Biochemist: An arginine sits on a strand of this site, near a helix carrying a phenylalanine. The target is an acyl-CoA thioesterase from Rhizobiaceae, and the design is an 82-residue minibinder.

Target: MHSFAYISYAEEALADFWAAHAPDMPLPAFGVSRVGCQLHRALQVGETVTTAVRVSKIGGKTAGFSILMERGTELVAEAEIVWAACNPDTGEPIPLPEDLRDWLYKYLE

Starting binder: HRLFDGPVHLYATDADGNTHEFRFDARHVAAYLDLLRRSRIPRTPSIEILPDGAVPPDLPKVSEEESLRRLEELYGGPIRLQ

This is the structural model for those sequences.
Amino acid sequence: MHSFAYISYAEEALADFWAAHAPDMPLPAFGVSRVGCQLHRALQVGETVTTAVRVSKIGGKTAGFSILMERGTELVAEAEIVWAACNPDTGEPIPLPEDLRDWLYKYLE
Amino acid sequence: HRLFDGPVHLYATDADGNTHEFRFDARHVAAYLDLLRRSRIPRTPSIEILPDGAVPPDLPKVSEEESLRRLEELYGGPIRLQ
């Protein structure tokens, strides 16, 4: 499996994380400011991974998420997706709301 | 919903240390990623995807036309986007 497939897995895992954990508060619009992916080994036919999503960094306007793709205890691939809080009408970066920053700290690694 | 709202640059470093640079229009990013997933591109241990506005000035930039040509070489034949 190519590293490009893991980007799709990472996006789905992040969406599932938000569906399961998102706080009951108003959220800003988010734009993606970076996606990175590192492959440590390819999966063989029939192999699957589990995903673990963590907050990897919290900036003034950005939140970074680490998505670990594992098989048992083996790290197969790792992705990072960085979101920037933005104005939904203009796309301009805005500060993360303070309540959201506090919530993200609960998941920081 | 689209992963990115505008055009992006993609930088892939393969296992041999070769870099591959592409620029995709936001409307076509999903189609391009699907083609790359199925292409003849060598196994790629590292990928970076940046919106145009986030690309540092010292990184190479590639036109969409050149990106399609590069993808056609990797895919092994002509590609047309809808």

How do they meet?

Structural biologist: Every structure and outcome here is computed, not measured. The binder's third strand pairs through backbone hydrogen bonds with target Val35, Cys37 and Leu39, while binder Glu48 forms a salt bridge with target Arg34.

Biochemist: The first trial is Ile41→Pro, in a binder loop. What happens?

Structural biologist: Ile41 only grazes target His2. With the swap, predicted affinity decreases. The variant has no reliable placement, so contacts cannot explain this, though proline may restrict the loop's shape.

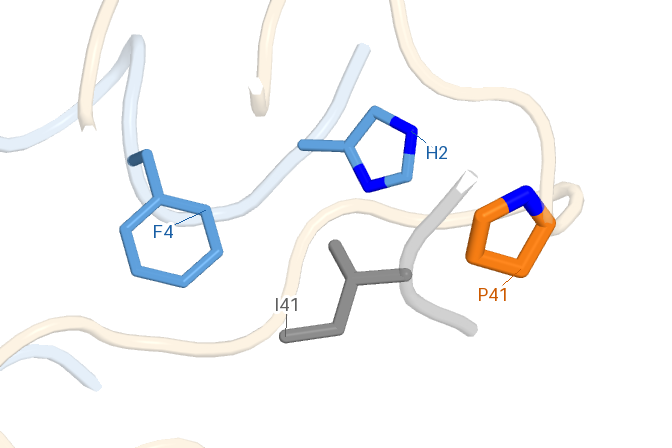
Ile41→Pro laid onto the earlier pose near target His2 and Phe4, with the old side chain gray, the new one orange and target residues blue. Here and below, any dashes link polar atoms that lie close in one sampled model; the description keeps to bonds found in a majority of the models.

Biochemist: What about Ser46→Tyr, Ile49→Gln and Leu50→Ala together, in the third strand?

Structural biologist: Ser46 brushes target Cys37 and Gln38, Ile49 pairs with target Val35, and Leu50 rests against target Arg34. This is a poorer predicted binder than the start. It cannot be placed with confidence, and the trial does not separate the three swaps.

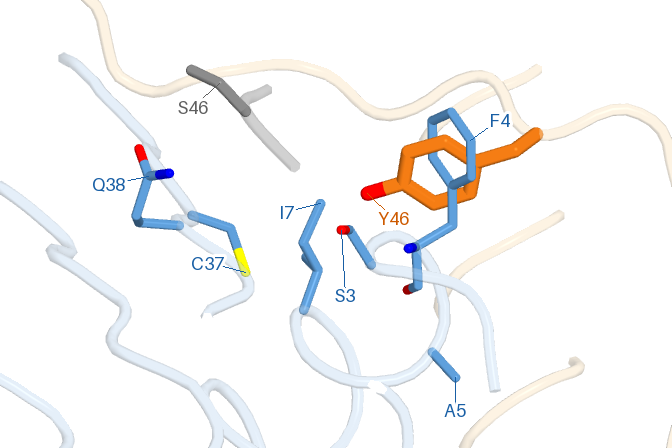
Ser46→Tyr laid onto the earlier pose, near target Ser3, Phe4, Cys37 and Gln38.

Biochemist: And Ile49→Gln alone?

Structural biologist: Ile49 bonds to target Val35 through its backbone. The modelled interaction gets weaker, again without a dependable pose. Glutamine has the same backbone groups, so I infer that the side chain matters, perhaps because branched, nonpolar isoleucine favors a strand.

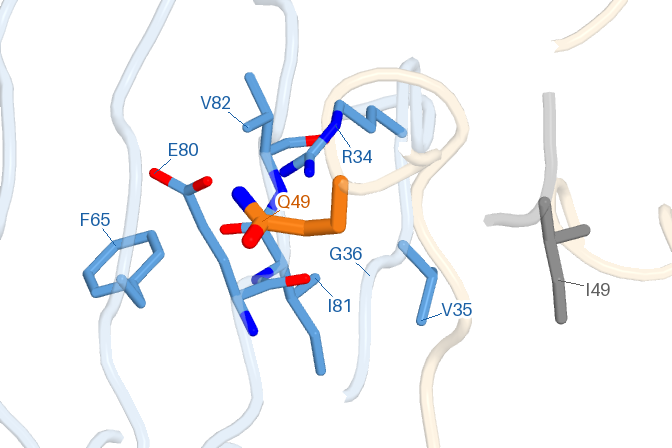
Ile49→Gln laid onto the earlier pose, near target Arg34, Val35, Gly36 and Ile81.

Biochemist: How does Leu50→Tyr compare with the start?

Structural biologist: Leu50 lies against target Arg34. Predicted affinity increases greatly, and this variant becomes the incumbent, the design that further swaps build on. Tyr50 meets the same arginine. Its aromatic face probably offers a broader surface for the flat, positively charged guanidinium group.

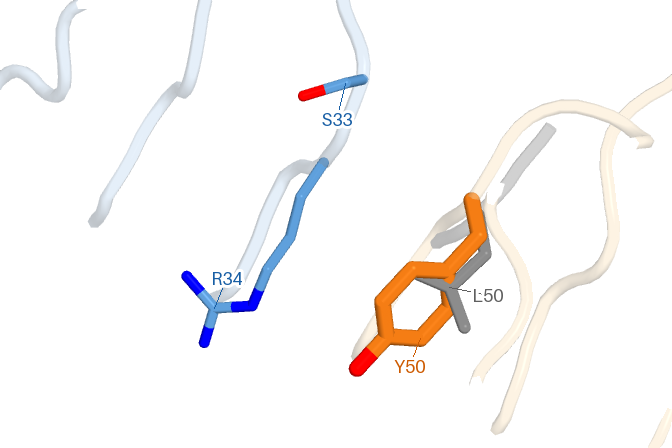
Leu50→Tyr beside target Ser33 and Arg34.

Biochemist: Next are Thr44→Ile and Pro45→Thr, where a loop enters the third strand.

Structural biologist: In the incumbent, the backbone of Thr44 hydrogen-bonds to target Ser3, and Pro45 pairs with target Leu39. The double swap is far superior by the score, and both changes are kept. Ile44 just skims Leu39, while Thr45 preserves the backbone pairing. Binder Ser46 now settles against target Gln38, and binder Ile47 against Leu39. Removing proline may let the strand lie closer, but neither swap is tested alone.

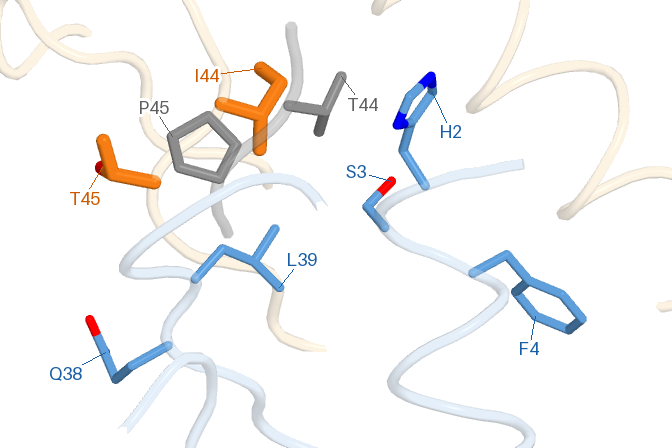
Pro45→Thr and Thr44→Ile, with target Ser3, Gln38 and Leu39.

Biochemist: What of Leu33→Tyr and Arg37→Asp in the first helix, with Arg43→Gln in the loop?

Structural biologist: Leu33 contacts target Phe4, Arg37 leans on target His2, and Arg43 hydrogen-bonds to the backbone of target Leu39. The modelled interaction gets stronger, so all three carry forward. Tyr33 covers target Ser3 and Phe4, Asp37 lightly meets the target's first three residues, and Gln43 has no steady partner. Binder Ile49 also reaches target Phe4. No single swap can take the credit.

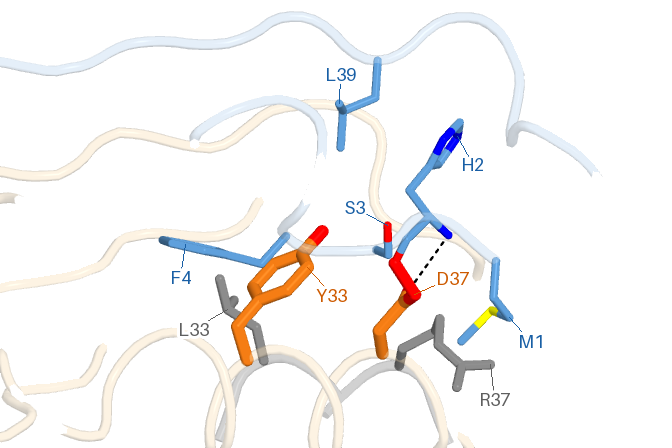
Leu33→Tyr and Arg37→Asp, with target Met1, His2, Ser3 and Phe4.

Biochemist: How does Ile44→Val fare?

Structural biologist: Ile44 has only a glancing contact with target Leu39. Valine makes a poorer predicted binder, so isoleucine stays. Val44 sits against target Ser3, which binder Tyr33 lets go, and target Phe4 trades binder Val29 and Ala30 for Leu36 and Asp37. A smaller loop residue may seat the helix less favorably.

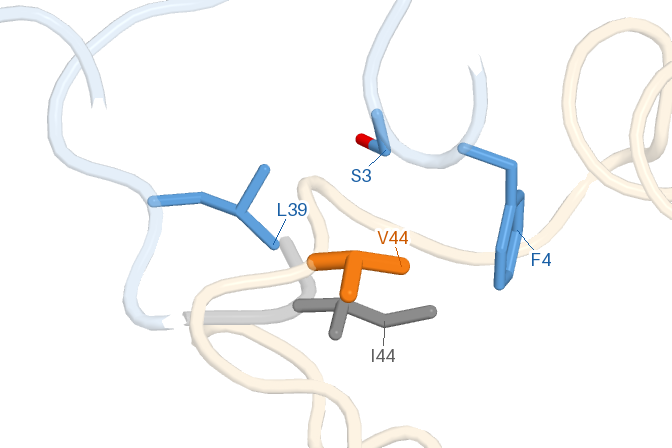
Ile44→Val near target Ser3, Phe4 and Leu39.

Biochemist: Suppose the loops take Leu3→Lys, Ile41→Phe and Gln43→His.

Structural biologist: Leu3 nestles against target Val32 and Val35, while the other two lack steady contacts. Predicted affinity decreases sharply. Lys3 only brushes target Glu11 and Val32, and Phe41 and His43 find no lasting partner. The pose shifts, bringing binder Arg2 onto target Phe30 and Trp83 and taking binder Val29 and Ala30 off target Phe4. Putting a charge beside two valines is a plausible cost, though it is not isolated.

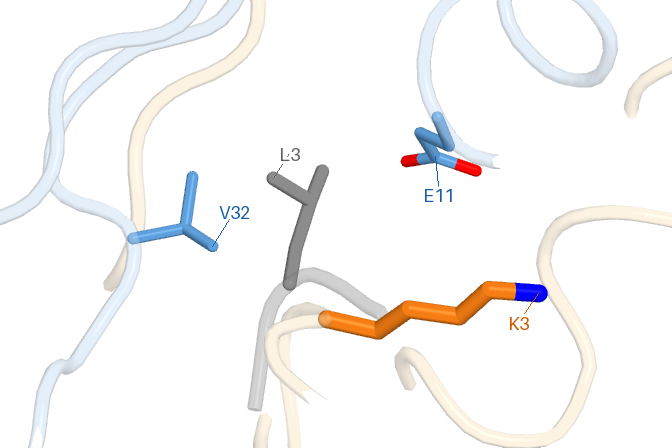
Leu3→Lys near target Glu11 and Val32, with the old binder laid onto the new pose.

Biochemist: And Tyr33→Leu, which restores the starting residue?

Structural biologist: Tyr33 lies over target Ser3 and Phe4. The leucine version is a better predicted binder and becomes the incumbent. Leu33 keeps both contacts, and binder Asp37 gains hydrogen bonds to the backbone and side chain of Ser3, although binder Ser46 and Ile49 lose their packing with target Gln38 and Phe4. The smaller residue may let the aspartate approach. Tyrosine arrived in a successful group, but that did not make it the better choice.

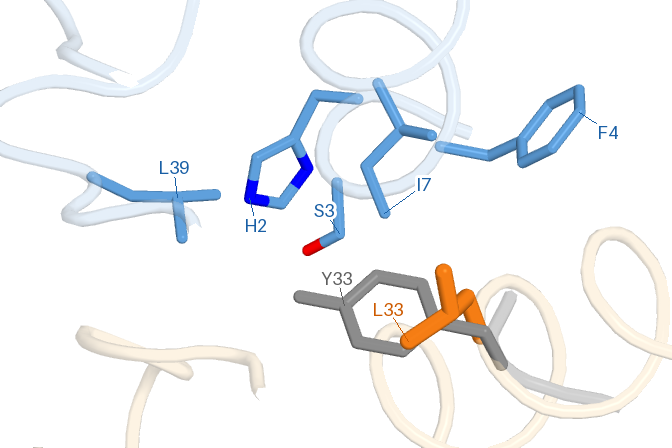
Tyr33→Leu, with target His2, Ser3, Phe4 and Ile7.

Biochemist: What do Ile47→Ser and Tyr50→Leu do together?

Structural biologist: Ile47 fits against target Ile7 and Leu39 and pairs with the backbone of target Cys37, while Tyr50 rests on target Arg34. The modelled interaction gets much weaker, and no trustworthy pose emerges. Leucine has already ranked below tyrosine at position 50, and small, polar serine probably leaves a nonpolar patch uncovered as well.

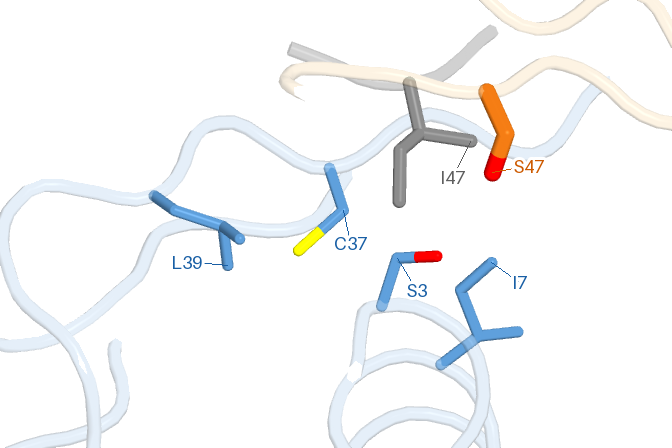
Ile47→Ser, with target Ser3, Ile7, Cys37 and Leu39.

Biochemist: What about Arg2→His, near the binder's amino terminus?

Structural biologist: Arg2 makes only faint contact with target Glu11. Predicted affinity is essentially unchanged, and the incumbent stays. Histidine touches Glu11 just as lightly, suggesting that the arginine's charge contributes little here.

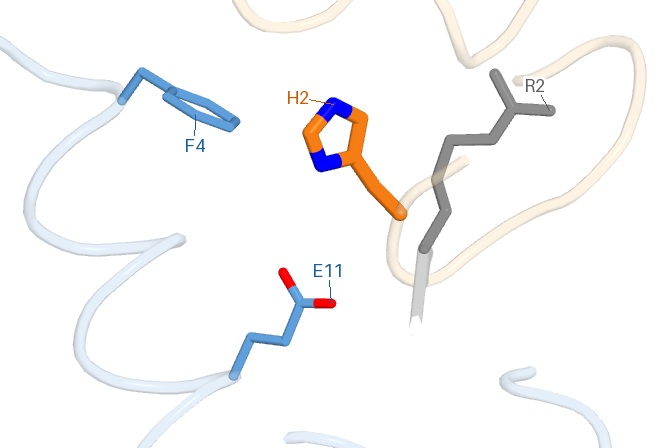
Binder Arg2→His near target Phe4 and Glu11.

Biochemist: How about Tyr50→Glu?

Structural biologist: The tyrosine lies against target Arg34. By the score, glutamate is far inferior. Despite its complementary charge, it forms no salt bridge with Arg34 and merely grazes target Ser33. Binder Phe4 reaches the arginine and binder Asp34 hydrogen-bonds to target His2, without making up the loss. Taken with leucine, this suggests that position 50 benefits from a broad aromatic surface.

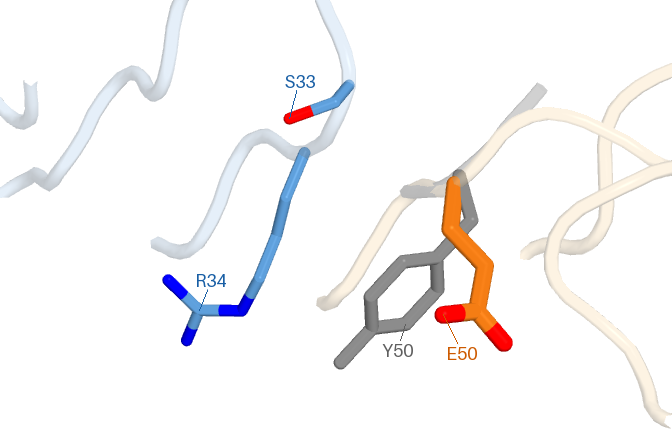
Tyr50→Glu beside target Ser33 and Arg34.

Biochemist: And Ile47→Val?

Structural biologist: Ile47 spans target Ile7 and Leu39 while pairing with target Cys37. Here predicted affinity decreases. Val47 holds on to Ile7 and the backbone bond but loses Leu39, while binder Ser46 regains target Gln38. Being one carbon smaller, valine seems unable to reach both nonpolar residues.

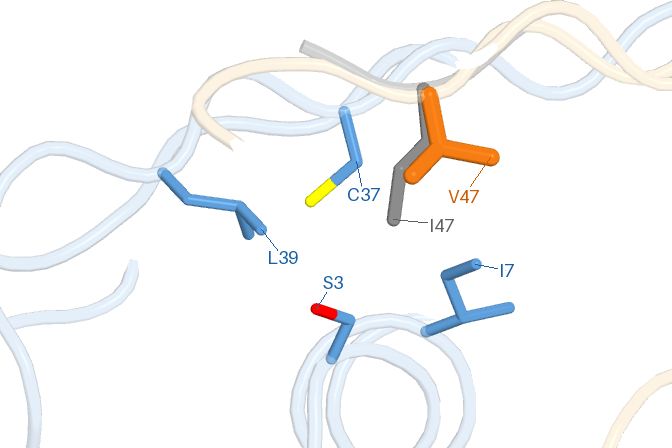
Ile47→Val, with target Ser3, Ile7, Cys37 and Leu39.

Biochemist: What follows from Ile44→Ala with Ile47→Met?

Structural biologist: Ile44 skims target Ser3 and Leu39, and Ile47 has the contacts just described. The result is a much poorer predicted binder. Ala44 still brushes Leu39. Met47 keeps the Cys37 bond and meets target Ser3 and Ile7, but leaves Leu39. Binder Leu33 loses Ser3, although binder Thr45 and Ser46 pick up target Gln38. Flexible methionine may fit less snugly, but alanine could share the blame.

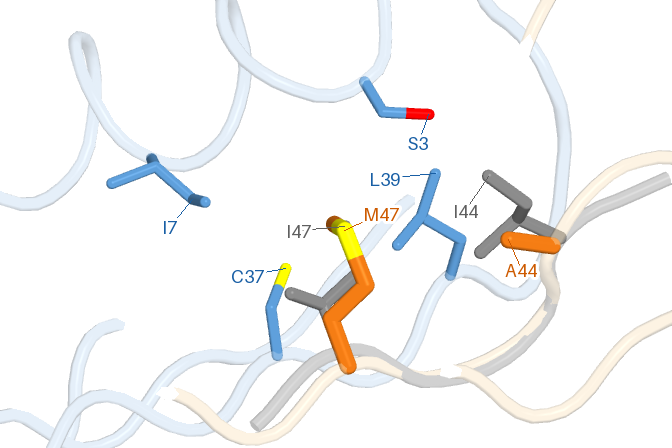
Ile47→Met and Ile44→Ala, with target Ser3, Ile7, Cys37 and Leu39.

Biochemist: How do Ala30→Leu, Ser46→Ala and Pro51→Lys fare?

Structural biologist: Ala30, in the helix, sits against target Phe4. In the strand, Ser46 lightly touches target Cys37 through Leu39, and Pro51 rests on target Ser33. The trio is inferior by the score. Lys51 keeps its contact and adds a backbone bond with Ser33, and Ala46 changes little. Leu30, however, only grazes target Phe4, Ile7 and Ser8, and that phenylalanine exchanges binder Val29 for Asp34. Extra bulk may displace the helix, though the swaps are not separated.

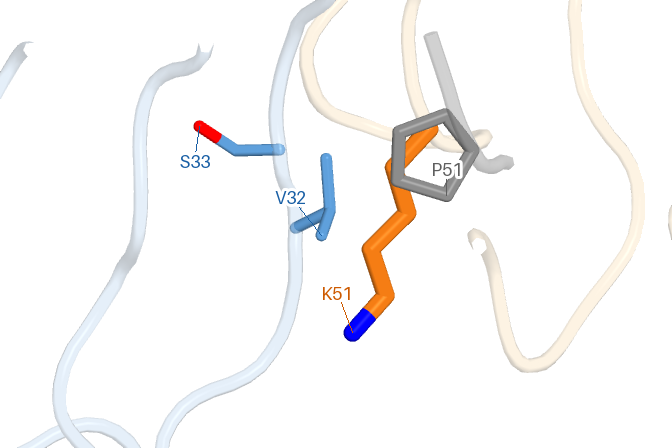
Pro51→Lys beside target Val32 and Ser33.

Biochemist: And Arg2→Tyr with Asp37→Thr?

Structural biologist: Arg2 brushes target Glu11, and Asp37 hydrogen-bonds to the backbone and side chain of target Ser3. The modelled interaction gets far weaker. Tyr2 has no stable contact, and Thr37 only skims target His2 and Ser3. Binder Leu33 also loses Ser3, while binder Leu3 gains target Ile81. Losing the carboxylate's bonds is the likelier cause, since position 2 tolerates histidine, but an effect of tyrosine remains possible.

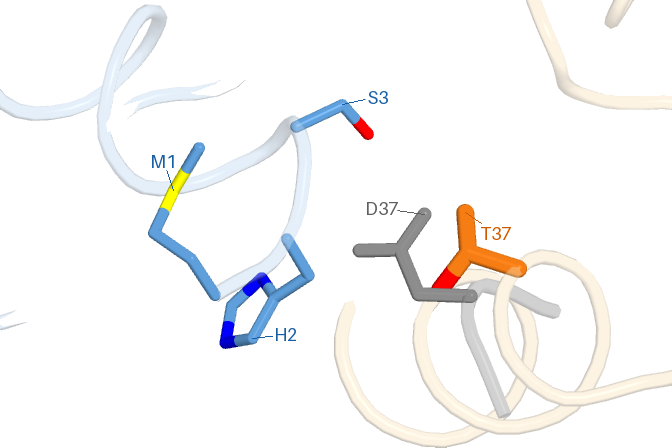
Asp37→Thr near target Met1, His2 and Ser3.

Biochemist: Which design ranks highest overall?

Structural biologist: The one carrying Arg37→Asp, Arg43→Gln, Thr44→Ile, Pro45→Thr and Leu50→Tyr. It is a far better predicted binder than the start, with a confidently modelled interface.

Final binder: HRLFDGPVHLYATDADGNTHEFRFDARHVAAYLDLLDRSRIPQITSIEIYPDGAVPPDLPKVSEEESLRRLEELYGGPIRLQ

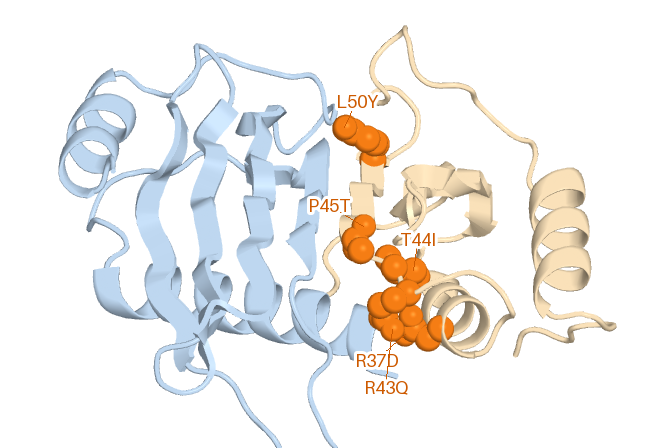
The whole final complex, with the target pale blue, the binder pale orange and side chains that differ from the start as orange spheres.

Biochemist: So what does this target want from a binder?

Structural biologist: The predictions favor a strand whose positions 45, 47 and 49 pair with target Leu39, Cys37 and Val35. They prefer isoleucine at 47, reaching target Ile7 and Leu39, and isoleucine over glutamine at 49, with Ile44 and Thr45 leading into the strand. Target Arg34 is best served by an aromatic ring at binder position 50, alongside the salt bridge from Glu48.

On the binder's helix, they favor Val29, a small Ala30 and Leu33 around target Phe4, with aspartate at 37 to hydrogen-bond to target Ser3. Single swaps argue against proline at 41, valine at 44 or 47, tyrosine at 33, and leucine or glutamate at 50. Grouped swaps suggest, less firmly, keeping position 3 nonpolar and avoiding bulk at 30, threonine at 37, and serine or methionine at 47.